Researcher: The target is xanthine dehydrogenase from Verrucomicrobiota: MASDFISDFQEARASGQPYVVVTVVQTQGSVPRHPGAKMIVFRDGSISGTVGGGKFESLVIGEAKERLKDGQNLLKKYPLREGETESFGAICGGEVTLWFEPHKRAPVLLLVGAGHCAQAIAQLAAVCGFHVTVVDDRKEWTEACPGVHRRVTEQSPQTVIRSQHWSGEDAIVLVSRNFMIDRDALEEAIKIRDVGYLGMIGSRKKVLQVYDELKVQGVRKEQLDRVYAPIGLDIGSDTPAEIAVSVMAEILQVLRKAKGAHLKISS

The starting nanobody, numbered sequentially along its chain, is: QVQLQESGGGLVQPGGSLRLSCAASGSLFGFYPVGWYRQPPGKQREWVATIFTDGDTKYADSVKGRFAISRDNAKNTVYLQMNDLKPEDTAVYYCNAFNVIRDSWGQGTQVTVSS

The two are predicted to dock like this:
Amino acid sequence: MASDFISDFQEARASGQPYVVVTVVQTQGSVPRHPGAKMIVFRDGSISGTVGGGKFESLVIGEAKERLKDGQNLLKKYPLREGETESFGAICGGEVTLWFEPHKRAPVLLLVGAGHCAQAIAQLAAVCGFHVTVVDDRKEWTEACPGVHRRVTEQSPQTVIRSQHWSGEDAIVLVSRNFMIDRDALEEAIKIRDVGYLGMIGSRKKVLQVYDELKVQGVRKEQLDRVYAPIGLDIGSDTPAEIAVSVMAEILQVLRKAKGAHLKISS
Amino acid sequence: QVQLQESGGGLVQPGGSLRLSCAASGSLFGFYPVGWYRQPPGKQREWVATIFTDGDTKYADSVKGRFAISRDNAKNTVYLQMNDLKPEDTAVYYCNAFNVIRDSWGQGTQVTVSS
């Protein structure tokens, strides 16, 4: 079935995968596609749509992958000549100008847990521009979270964590009602190399207990060193709202690679 | 958005087998893990099995050894092979393609295990 480009763009955006939209913006001579033709290129080289097929298309896919690495838009001309590409039927004398547009999705913040702290964190995270997903099997609690974009009650935290291609702009926050839920989620989350922030609520004593249990199961110290637990900056926070400020400040500090020092100056 | 349609349900005797199919529309189906869920009469929907994009599978304890999930990305289809069926497996079976951002559910297919 022929795909609808708008539907393909919407699905690419929802997939959580990085992608490049390639558009034919200008042509001269004999070319495989006319202006307005579009192709979406994913990191693994798979595509939706086309800009003409054959060896020309393979060259374009390679260029799109480079734009995924640097995040830069590119306008590039391609002369379609025999001998420069391996094709079963060379297109001679044509020229195609392509626009490469890499797309970033909004950063994702996954909340494991929907208790009072989670609800406060969700609200602030949404204000900060995160796509917020909450996972808790208690439906009423997830419905009480303000500003949440997706509420998950029928999948385990581990399953949800495994369902996403994470980026260095994303965060996973373990703040559930029960340290065993957080421990099990953490065991899965520490396998993810690319997520920008991973934090877990708990007293120092509870955090050490979770770490000891995971080490018995074969988790290495190096995997745990990247975890922010107990979660949050030490700002004297007490209430769920103040804890949420502490947590969000830590998340932003980590994602932005900031020092977290006072900005005040000496008089 | 991925659209899902289950098929292959029906009436089967205890000890019998069925194979359910979850057919998907959309070119991006291979980027989603897929889960099978079931809703027994008068009960809440429960998880059955999941296949991840890397091919790894997980099963609920109640179906381990009897059910097998597999996927064929070329056909945009996920299968649930159900063997040694028991009356307690009677339910509407749903497939779900999901990630952290969103999910899609099929409409369900009825499986009835009865003498």
């Amino acid at each position: 079935m022929a795909s609808d480009f708008i539907s393909d763009f919407q699905e690419a955006r929802a997939s959580g995968q990085p992608y490049v939209v390639v558009t034919v913006v200008q042509t001269q001579g004999s070319v495989p596609r006319h202006p307005g033709a579009k192709m979406i290129v994913f990191r693994d080289g798979s595509i939706s749509g086309t800009v003409g097929g054959g060896k020309f298309e393979s060259l374009v896919i390679g260029e799109a992958k480079e734009r995924l690495k640097d995040g830069q838009n590119l306008l590039k001309k391609y002369p379609l000549r025999e001998g420069e590409t391996e094709s079963f039927g060379a297109i001679c004398g044509g020229e195609v100008t392509l626009w490469f547009e890499p797309h970033k999705r909004a950063p994702v913040l996954l909340l494991v847990g929907a208790g009072h702290c989670a609800q406060a964190i969700a609200q602030l995270a949404a204000v900060c521009g995160f796509h917020v997903t909450v996972v808790d099997d208690r439906k009423e609690w997830t419905e009480a979270c303000p500003g949440v974009h997706r509420r998950v009650t029928e999948q385990s935290p581990q399953t949800v964590i495994r369902s996403q291609h994470w980026s260095g702009e994303d965060a996973i926050v373990l703040v559930s009602r029960n340290f065993m839920i957080d421990r099990d989620a953490l065991e899965e989350a520490i396998k993810i190399r690319d997520v920008g922030y991973l934090g877990m609520i708990g007293s120092r004593k509870k955090v050490l207990q979770v770490y000891d249990e995971l080490k018995v199961q074969g988790v290495r110290k190096e995997q745990l060193d990247r975890v922010y637990a107990p979660i949050g900056l030490d700002i004297g926070s007490d209430t769920p709202a103040e804890i949420a400020v502490s947590v969000m400040a830590e998340i932003l500090q980590v994602l932005r690679k900031a020092k977290g020092a006072h900005l005040k100056i000496s008089s | 958005q991925v659209q899902l349609q289950e098929s292959g349900g029906g009436l089967v005797q205890p000890g019998g087998s069925l194979r359910l199919s979850c057919a998907a529309s959309g070119s991006l189906f291979g980027f989603y893990p897929v889960g099978w869920y079931r809703q027994p009469p008068g009960k809440q929907r429960e998880w059955v099995a999941t296949i991840f994009t890397d091919g790894d599978t997980k099963y609920a304890d109640s179906v381990k050894g009897r059910f097998a999930i597999s996927r064929d990305n070329a056909k945009n289809t996920v299968y649930l092979q159900m063997n040694d069926l028991k009356p307690e497996d009677t339910a509407v079976y749903y497939c779900n393609a999901f990630n952290v951002i969103r999910d899609s559910w099929g409409q369900g297919t009825q499986v009835t295990v009865s003498s």

Modeller: Every structure, gain, loss and neutral effect described here is computed rather than measured.

Researcher: What do S27W and F31L do in the binder's CDR1?

Modeller: Predicted affinity rises, and both replacements carry forward. Where serine only grazes the target, tryptophan lies against target D8, E11, F42 and S48 and hydrogen-bonds to D8. Binder L31 keeps target F42 but loses Q17. The broad indole ring probably helps by covering more surface, though neither replacement is tested alone.

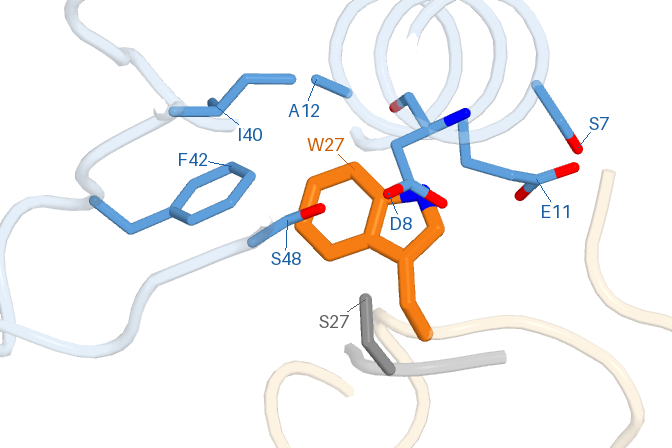
S27W near target D8, E11, F42 and S48, with the old side chain gray, the new one orange and target residues blue. In every panel, a dashed line is a polar contact in that particular model; the discussion ignores those that don't recur across predictions.

Researcher: What about adding G30S in CDR1, with R102Y and D103E in CDR3?

Modeller: This mutant ranks higher and becomes the best design so far. Binder S30 brushes target S46, and E103 preserves the salt bridge to target R150. Y102 gives up arginine's salt bridge to target E11, while the binder backbone at 27 and 28 gains hydrogen bonds to that residue. These exchanges don't clearly explain the improvement.

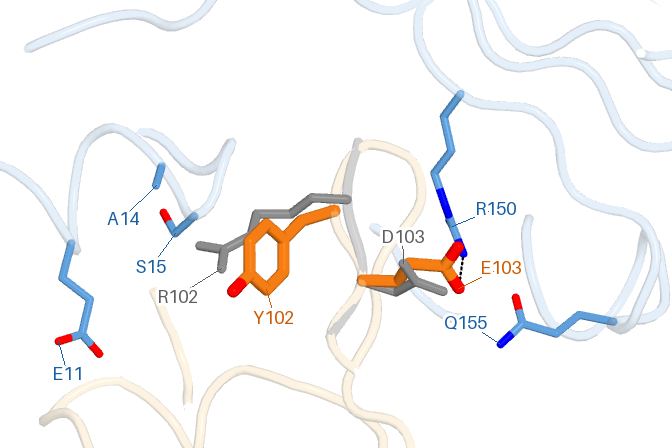
R102Y and D103E beside target E11, A14, S15 and R150.

Researcher: And L28I, L31I and P33A in CDR1, with K58M in CDR2?

Modeller: Computed binding goes up, making this the best design so far. Both isoleucines keep hydrophobic contact with target F42, while alanine touches target S163 less than proline does. Methionine removes a positive charge near target R162, plausibly easing repulsion. Binder S30 also gains hydrogen bonds to target D44 and S46.

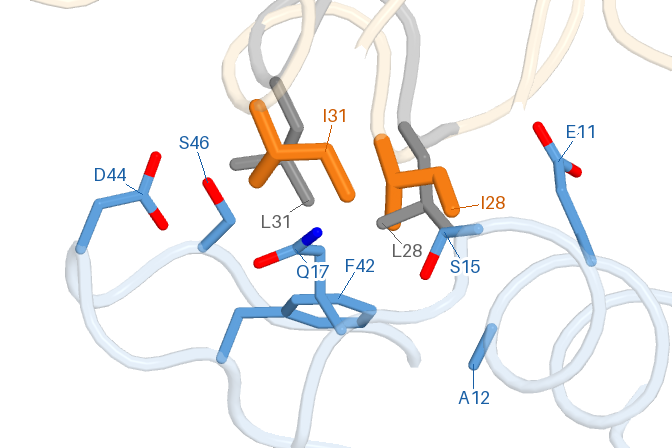
L28I and L31I near target E11, Q17 and F42.

Researcher: How do the smaller side chains of W27Y, I28V and I31V compare?

Modeller: Predicted affinity falls, so they are dropped. Tyrosine keeps much of tryptophan's footprint but misses target I40, and binder V28 no longer reaches target E11. V31 retains isoleucine's partners. The smaller set may cover this patch less fully.

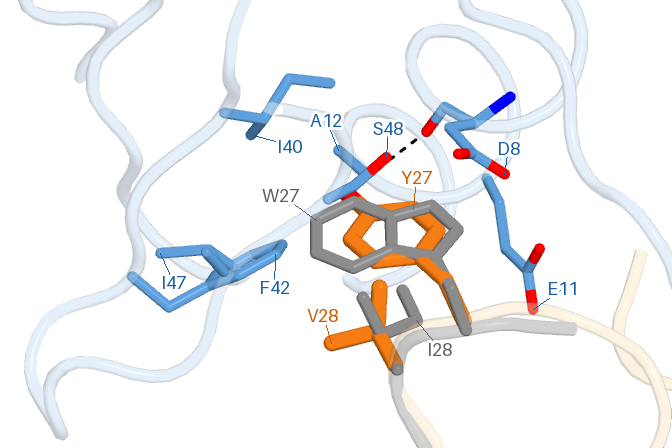
W27Y and I28V beside target E11, I40 and F42.

Researcher: What happens with I28L, S30R and A33P?

Modeller: The ranking is about unchanged, and the best design so far stands. Leucine regains target A12, proline rests against target S163, and arginine trades serine's hydrogen bonds for a salt bridge to target D44. These positions may be tolerant, or the effects may cancel.

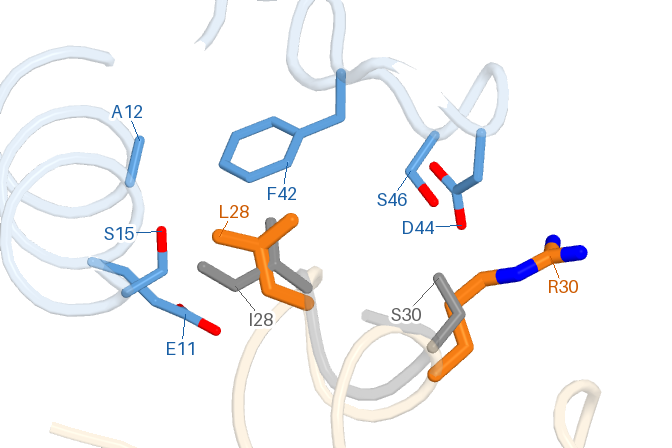
I28L and S30R near target A12, F42, D44 and S46.

Researcher: What about G26R in CDR1 and F98Y in CDR3?

Modeller: The pair is expected to reduce affinity and isn't kept. Arginine reaches target S7, but tyrosine loses phenylalanine's contact with target T159. The binder's framework Y37 also loses target E154 and Q155, so the added hydroxyl may disturb its surroundings.

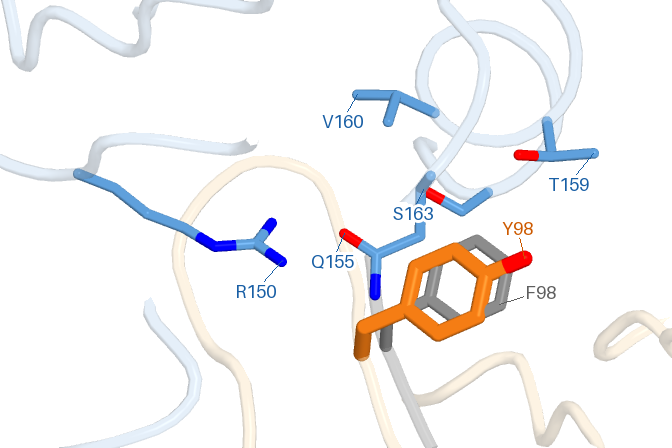
F98Y among target Q155, T159 and S163.

Researcher: And I31V, V100Y and Y102K?

Modeller: The modelled interaction gets much weaker, and the mutant is discarded. Binder V100 normally nestles among target V108, T133, V160, Q164 and W166. Of these, tyrosine keeps only Q164, suggesting that it is too large for the pocket. The pose shifts, binder V31 has no steady contact, and K102, like the tyrosine it replaces, only skims the target.

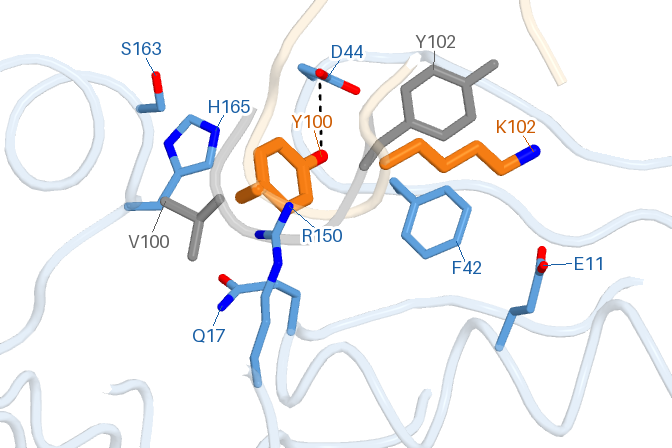
V100Y and Y102K near target E11, R150 and S163, with the old binder laid onto the new pose.

Researcher: What do N96Y, N99H and V100E do within CDR3?

Modeller: Predicted affinity falls steeply, so none is retained. The mutant has no reliable placement, leaving its contacts unknown. Beforehand, binder N96 hydrogen-bonds to target Q155, and N99 to the backbone of target S15. Disrupting those bonds could hurt, as could putting a charge in valine's largely hydrophobic pocket.

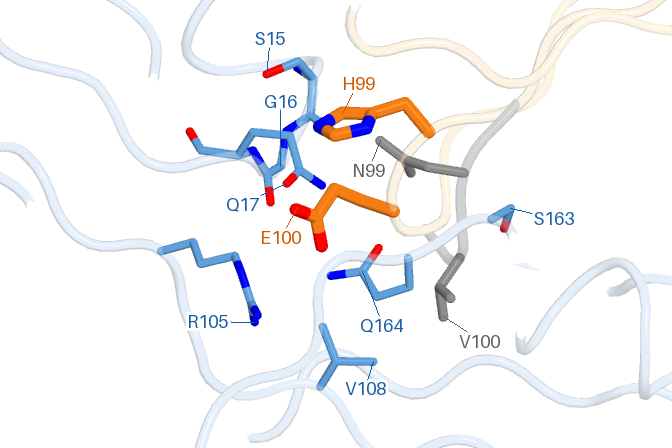
V100E and N99H near target S15, V108 and Q164, with the mutant laid onto the earlier design's pose.

Researcher: How does a mutant with I31F, N96R and Y102N fare?

Modeller: It ranks far lower and is set aside. Arginine keeps the hydrogen bond to target Q155 but approaches target R150, probably causing repulsion. Phenylalanine touches more of the target than isoleucine does, yet neighbouring binder S30 loses its bonds to target D44 and S46. Position 102 stays peripheral.

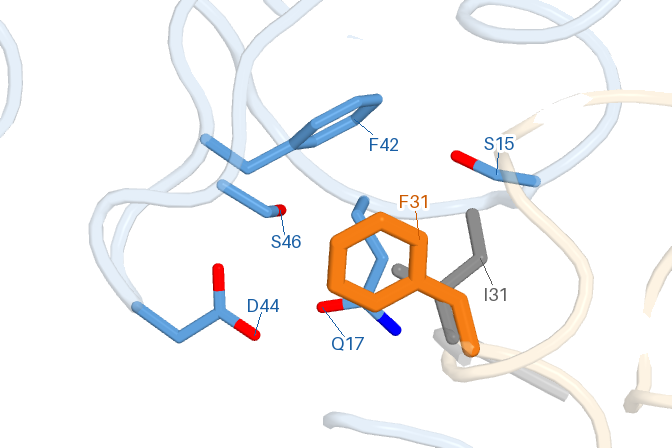
I31F beside target S15, Q17, F42 and D44.

Researcher: What about Y32F, F52W, D56K and I101V, spread across the CDRs?

Modeller: Computed binding goes down sharply, so these aren't adopted. The likeliest cause is in CDR2, where D56K turns a salt bridge with target R162 into a meeting of positive charges. The other replacements keep their partners: F32 touches target S15, W52 the target helix around R162, and V101 target G16 and V108, adding H131.

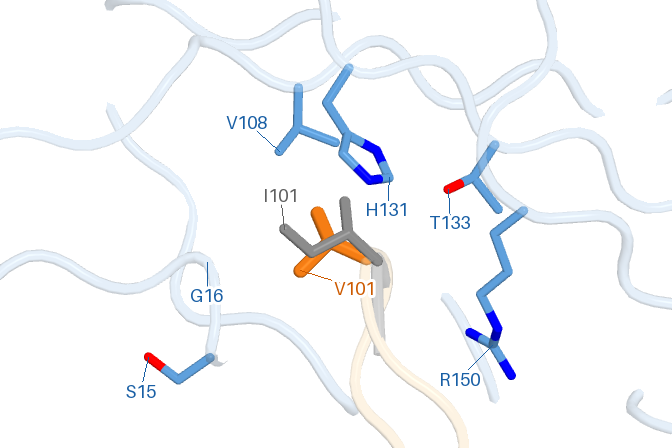
I101V near target G16, V108 and H131.

Researcher: Suppose W27S and I31F restore those starting residues?

Modeller: The modelled interaction gets weaker, so tryptophan and isoleucine stay. Serine keeps the backbone hydrogen bond to target E11 but none of the ring's packing. Binder F31 loses target F42, and S30 again loses its hydrogen bonds. This supports the W27 and I31 pairing without separating their contributions.

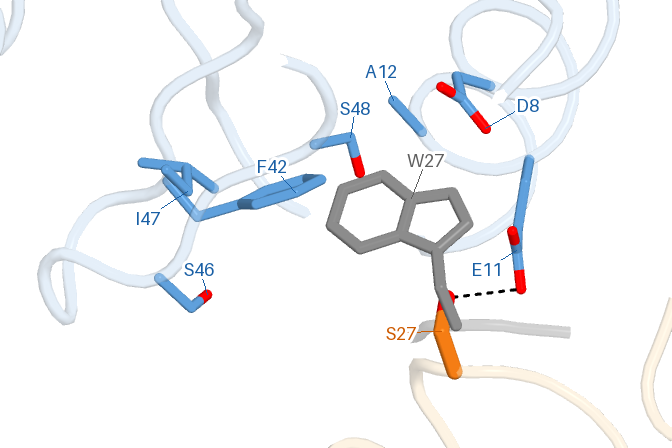
W27S beside target D8, E11, F42 and S48.

Researcher: And S30Y with F98Y?

Modeller: They are expected to reduce affinity greatly and are dropped. Binder Y30 leans on target S46 without serine's hydrogen bonds. Y98 again loses target T159, and framework Y37 again loses target E154 and Q155. That repetition casts suspicion on the hydroxyl at 98, although it never appears alone.

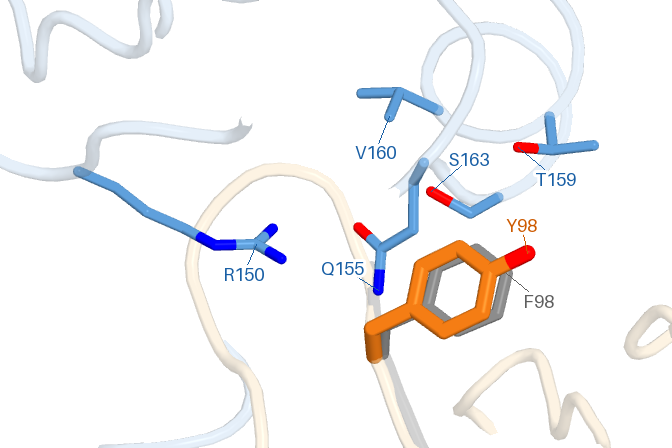
F98Y near target Q155, T159 and S163.

Researcher: What follows from S30G, Y32G and F98L?

Modeller: Predicted affinity falls a long way, leaving the best design so far in place. The glycines remove side chains that meet target D44, S46 and S15, though G32 gains a backbone bond to target S163. Leucine misses target T159. Binder W27 also loses packing, perhaps because the glycines loosen CDR1.

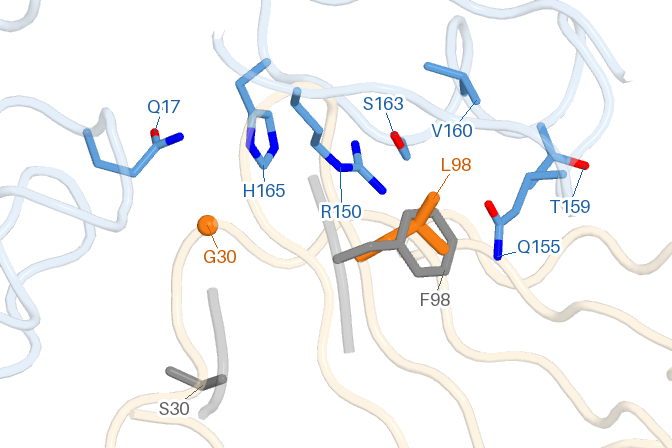
F98L and S30G with target Q17, Q155, T159 and S163.

Researcher: How about A33G, F52Y, V100L and I101D?

Modeller: This mutant ranks much lower and isn't kept. Its position on the target is too uncertain to assign contacts. Leucine may crowd the pocket that holds binder V100, and aspartate brings charge to where I101 meets target G16 and V108. The other replacements could also contribute.

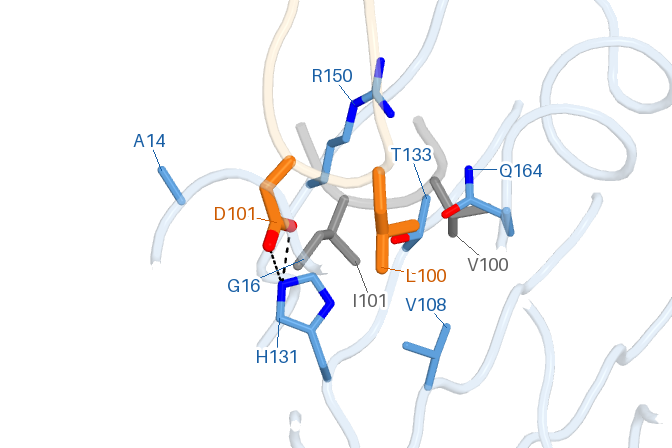
V100L and I101D near target G16, V108, T133 and Q164.

Researcher: What do G26N, W27T, D56Y and I101Y give?

Modeller: Computed binding goes down, and none carries forward. Asparagine adds a hydrogen bond to target E11, and Y101 bonds to target R105 and the backbone of A106. However, threonine exchanges tryptophan's broad packing for a hydrogen bond to target S48, and Y56 touches target R162 without a salt bridge. The losses apparently outweigh the gains.

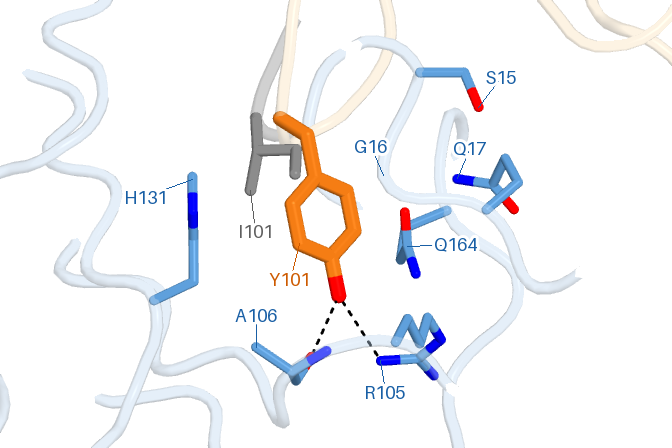
I101Y beside target G16, R105, A106 and H131.

Researcher: And I31F with N99P?

Modeller: The modelled interaction gets far weaker, so both are rejected. No dependable arrangement emerges. Binder N99 normally bonds to target S15 through its side chain and to R150 through its backbone. Proline has neither the side-chain amide nor a backbone NH, and may distort the loop, though I31F could share the blame.

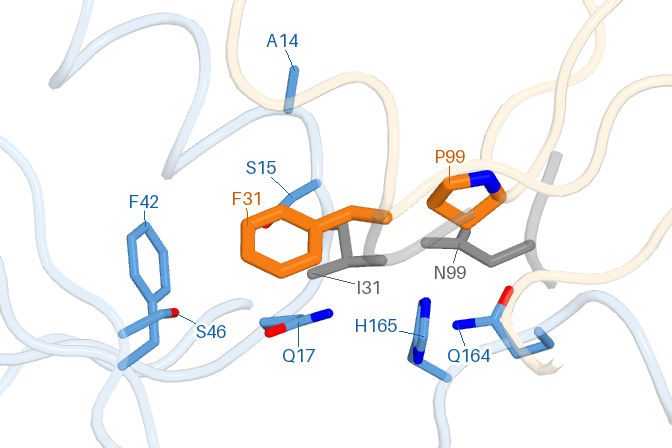
I31F and N99P near target S15, Q17 and F42.

Researcher: What about F98I and N99F?

Modeller: Predicted affinity falls sharply, and the best design so far stands. The mutant cannot be placed with confidence, so any explanation is tentative. It removes both the aromatic ring lying against target Q155, T159 and S163 and the amide that bonds to target S15.

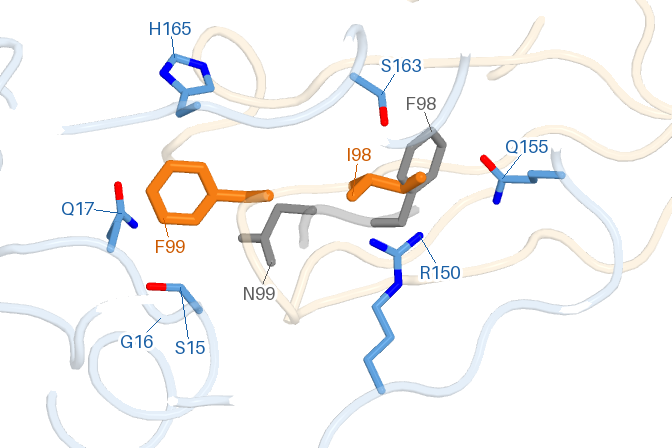
N99F and F98I near target S15, R150, Q155 and S163.

Researcher: Which design is best overall?

Modeller: The third mutant, which ranks far above the start and has a confidently predicted interface. It carries S27W, L28I, G30S, F31I, P33A, K58M, R102Y and D103E, giving: QVQLQESGGGLVQPGGSLRLSCAASGWIFSIYAVGWYRQPPGKQREWVATIFTDGDTMYADSVKGRFAISRDNAKNTVYLQMNDLKPEDTAVYYCNAFNVIYESWGQGTQVTVSS

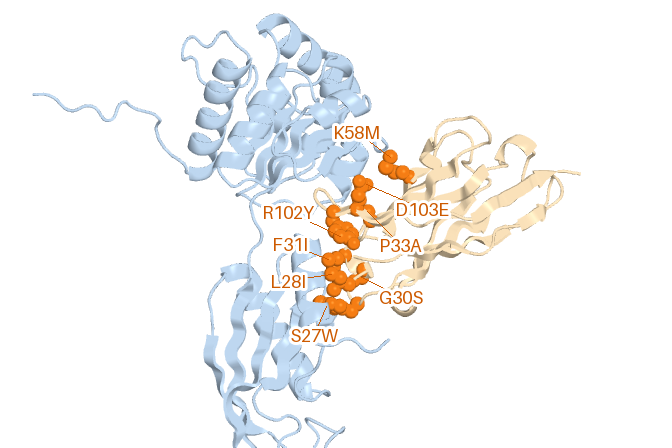
The whole final complex, with the target pale blue, the binder pale orange and side chains that differ from the start as orange spheres.

Researcher: What does this target want from a binder?

Modeller: The replacements come in groups, so preferences at single positions are inferred. In CDR1, the predictions favor tryptophan at 27 to span target D8, I40, F42, I47 and S48, with isoleucine or leucine at 28 and 31 against target F42. Position 30 suits a polar partner for target D44, such as serine or possibly arginine.

In CDR3, they favor compact, hydrophobic V100 in the pocket lined by target V108, V160 and W166, with its backbone hydrogen-bonded to the target. Around it, binder F98 supplies an aromatic face, I101 a nonpolar contact, and N96 and N99 hydrogen-bonding amides. Binder F52 covers the target helix at T159 to S163, while framework Y37 and W105 meet target E154.

The predictions also favor complementary charges: binder D56 with target R162, an acid at 103 with target R150, and framework R45 with target E154. Binder positions 33 and 102 look less constrained. Designs tend to rank lower with positive charge near the target's R150 or R162, bulk or charge at binder position 100, smaller residues at 27, or replacements of F98 or N99, even when they gain contacts elsewhere.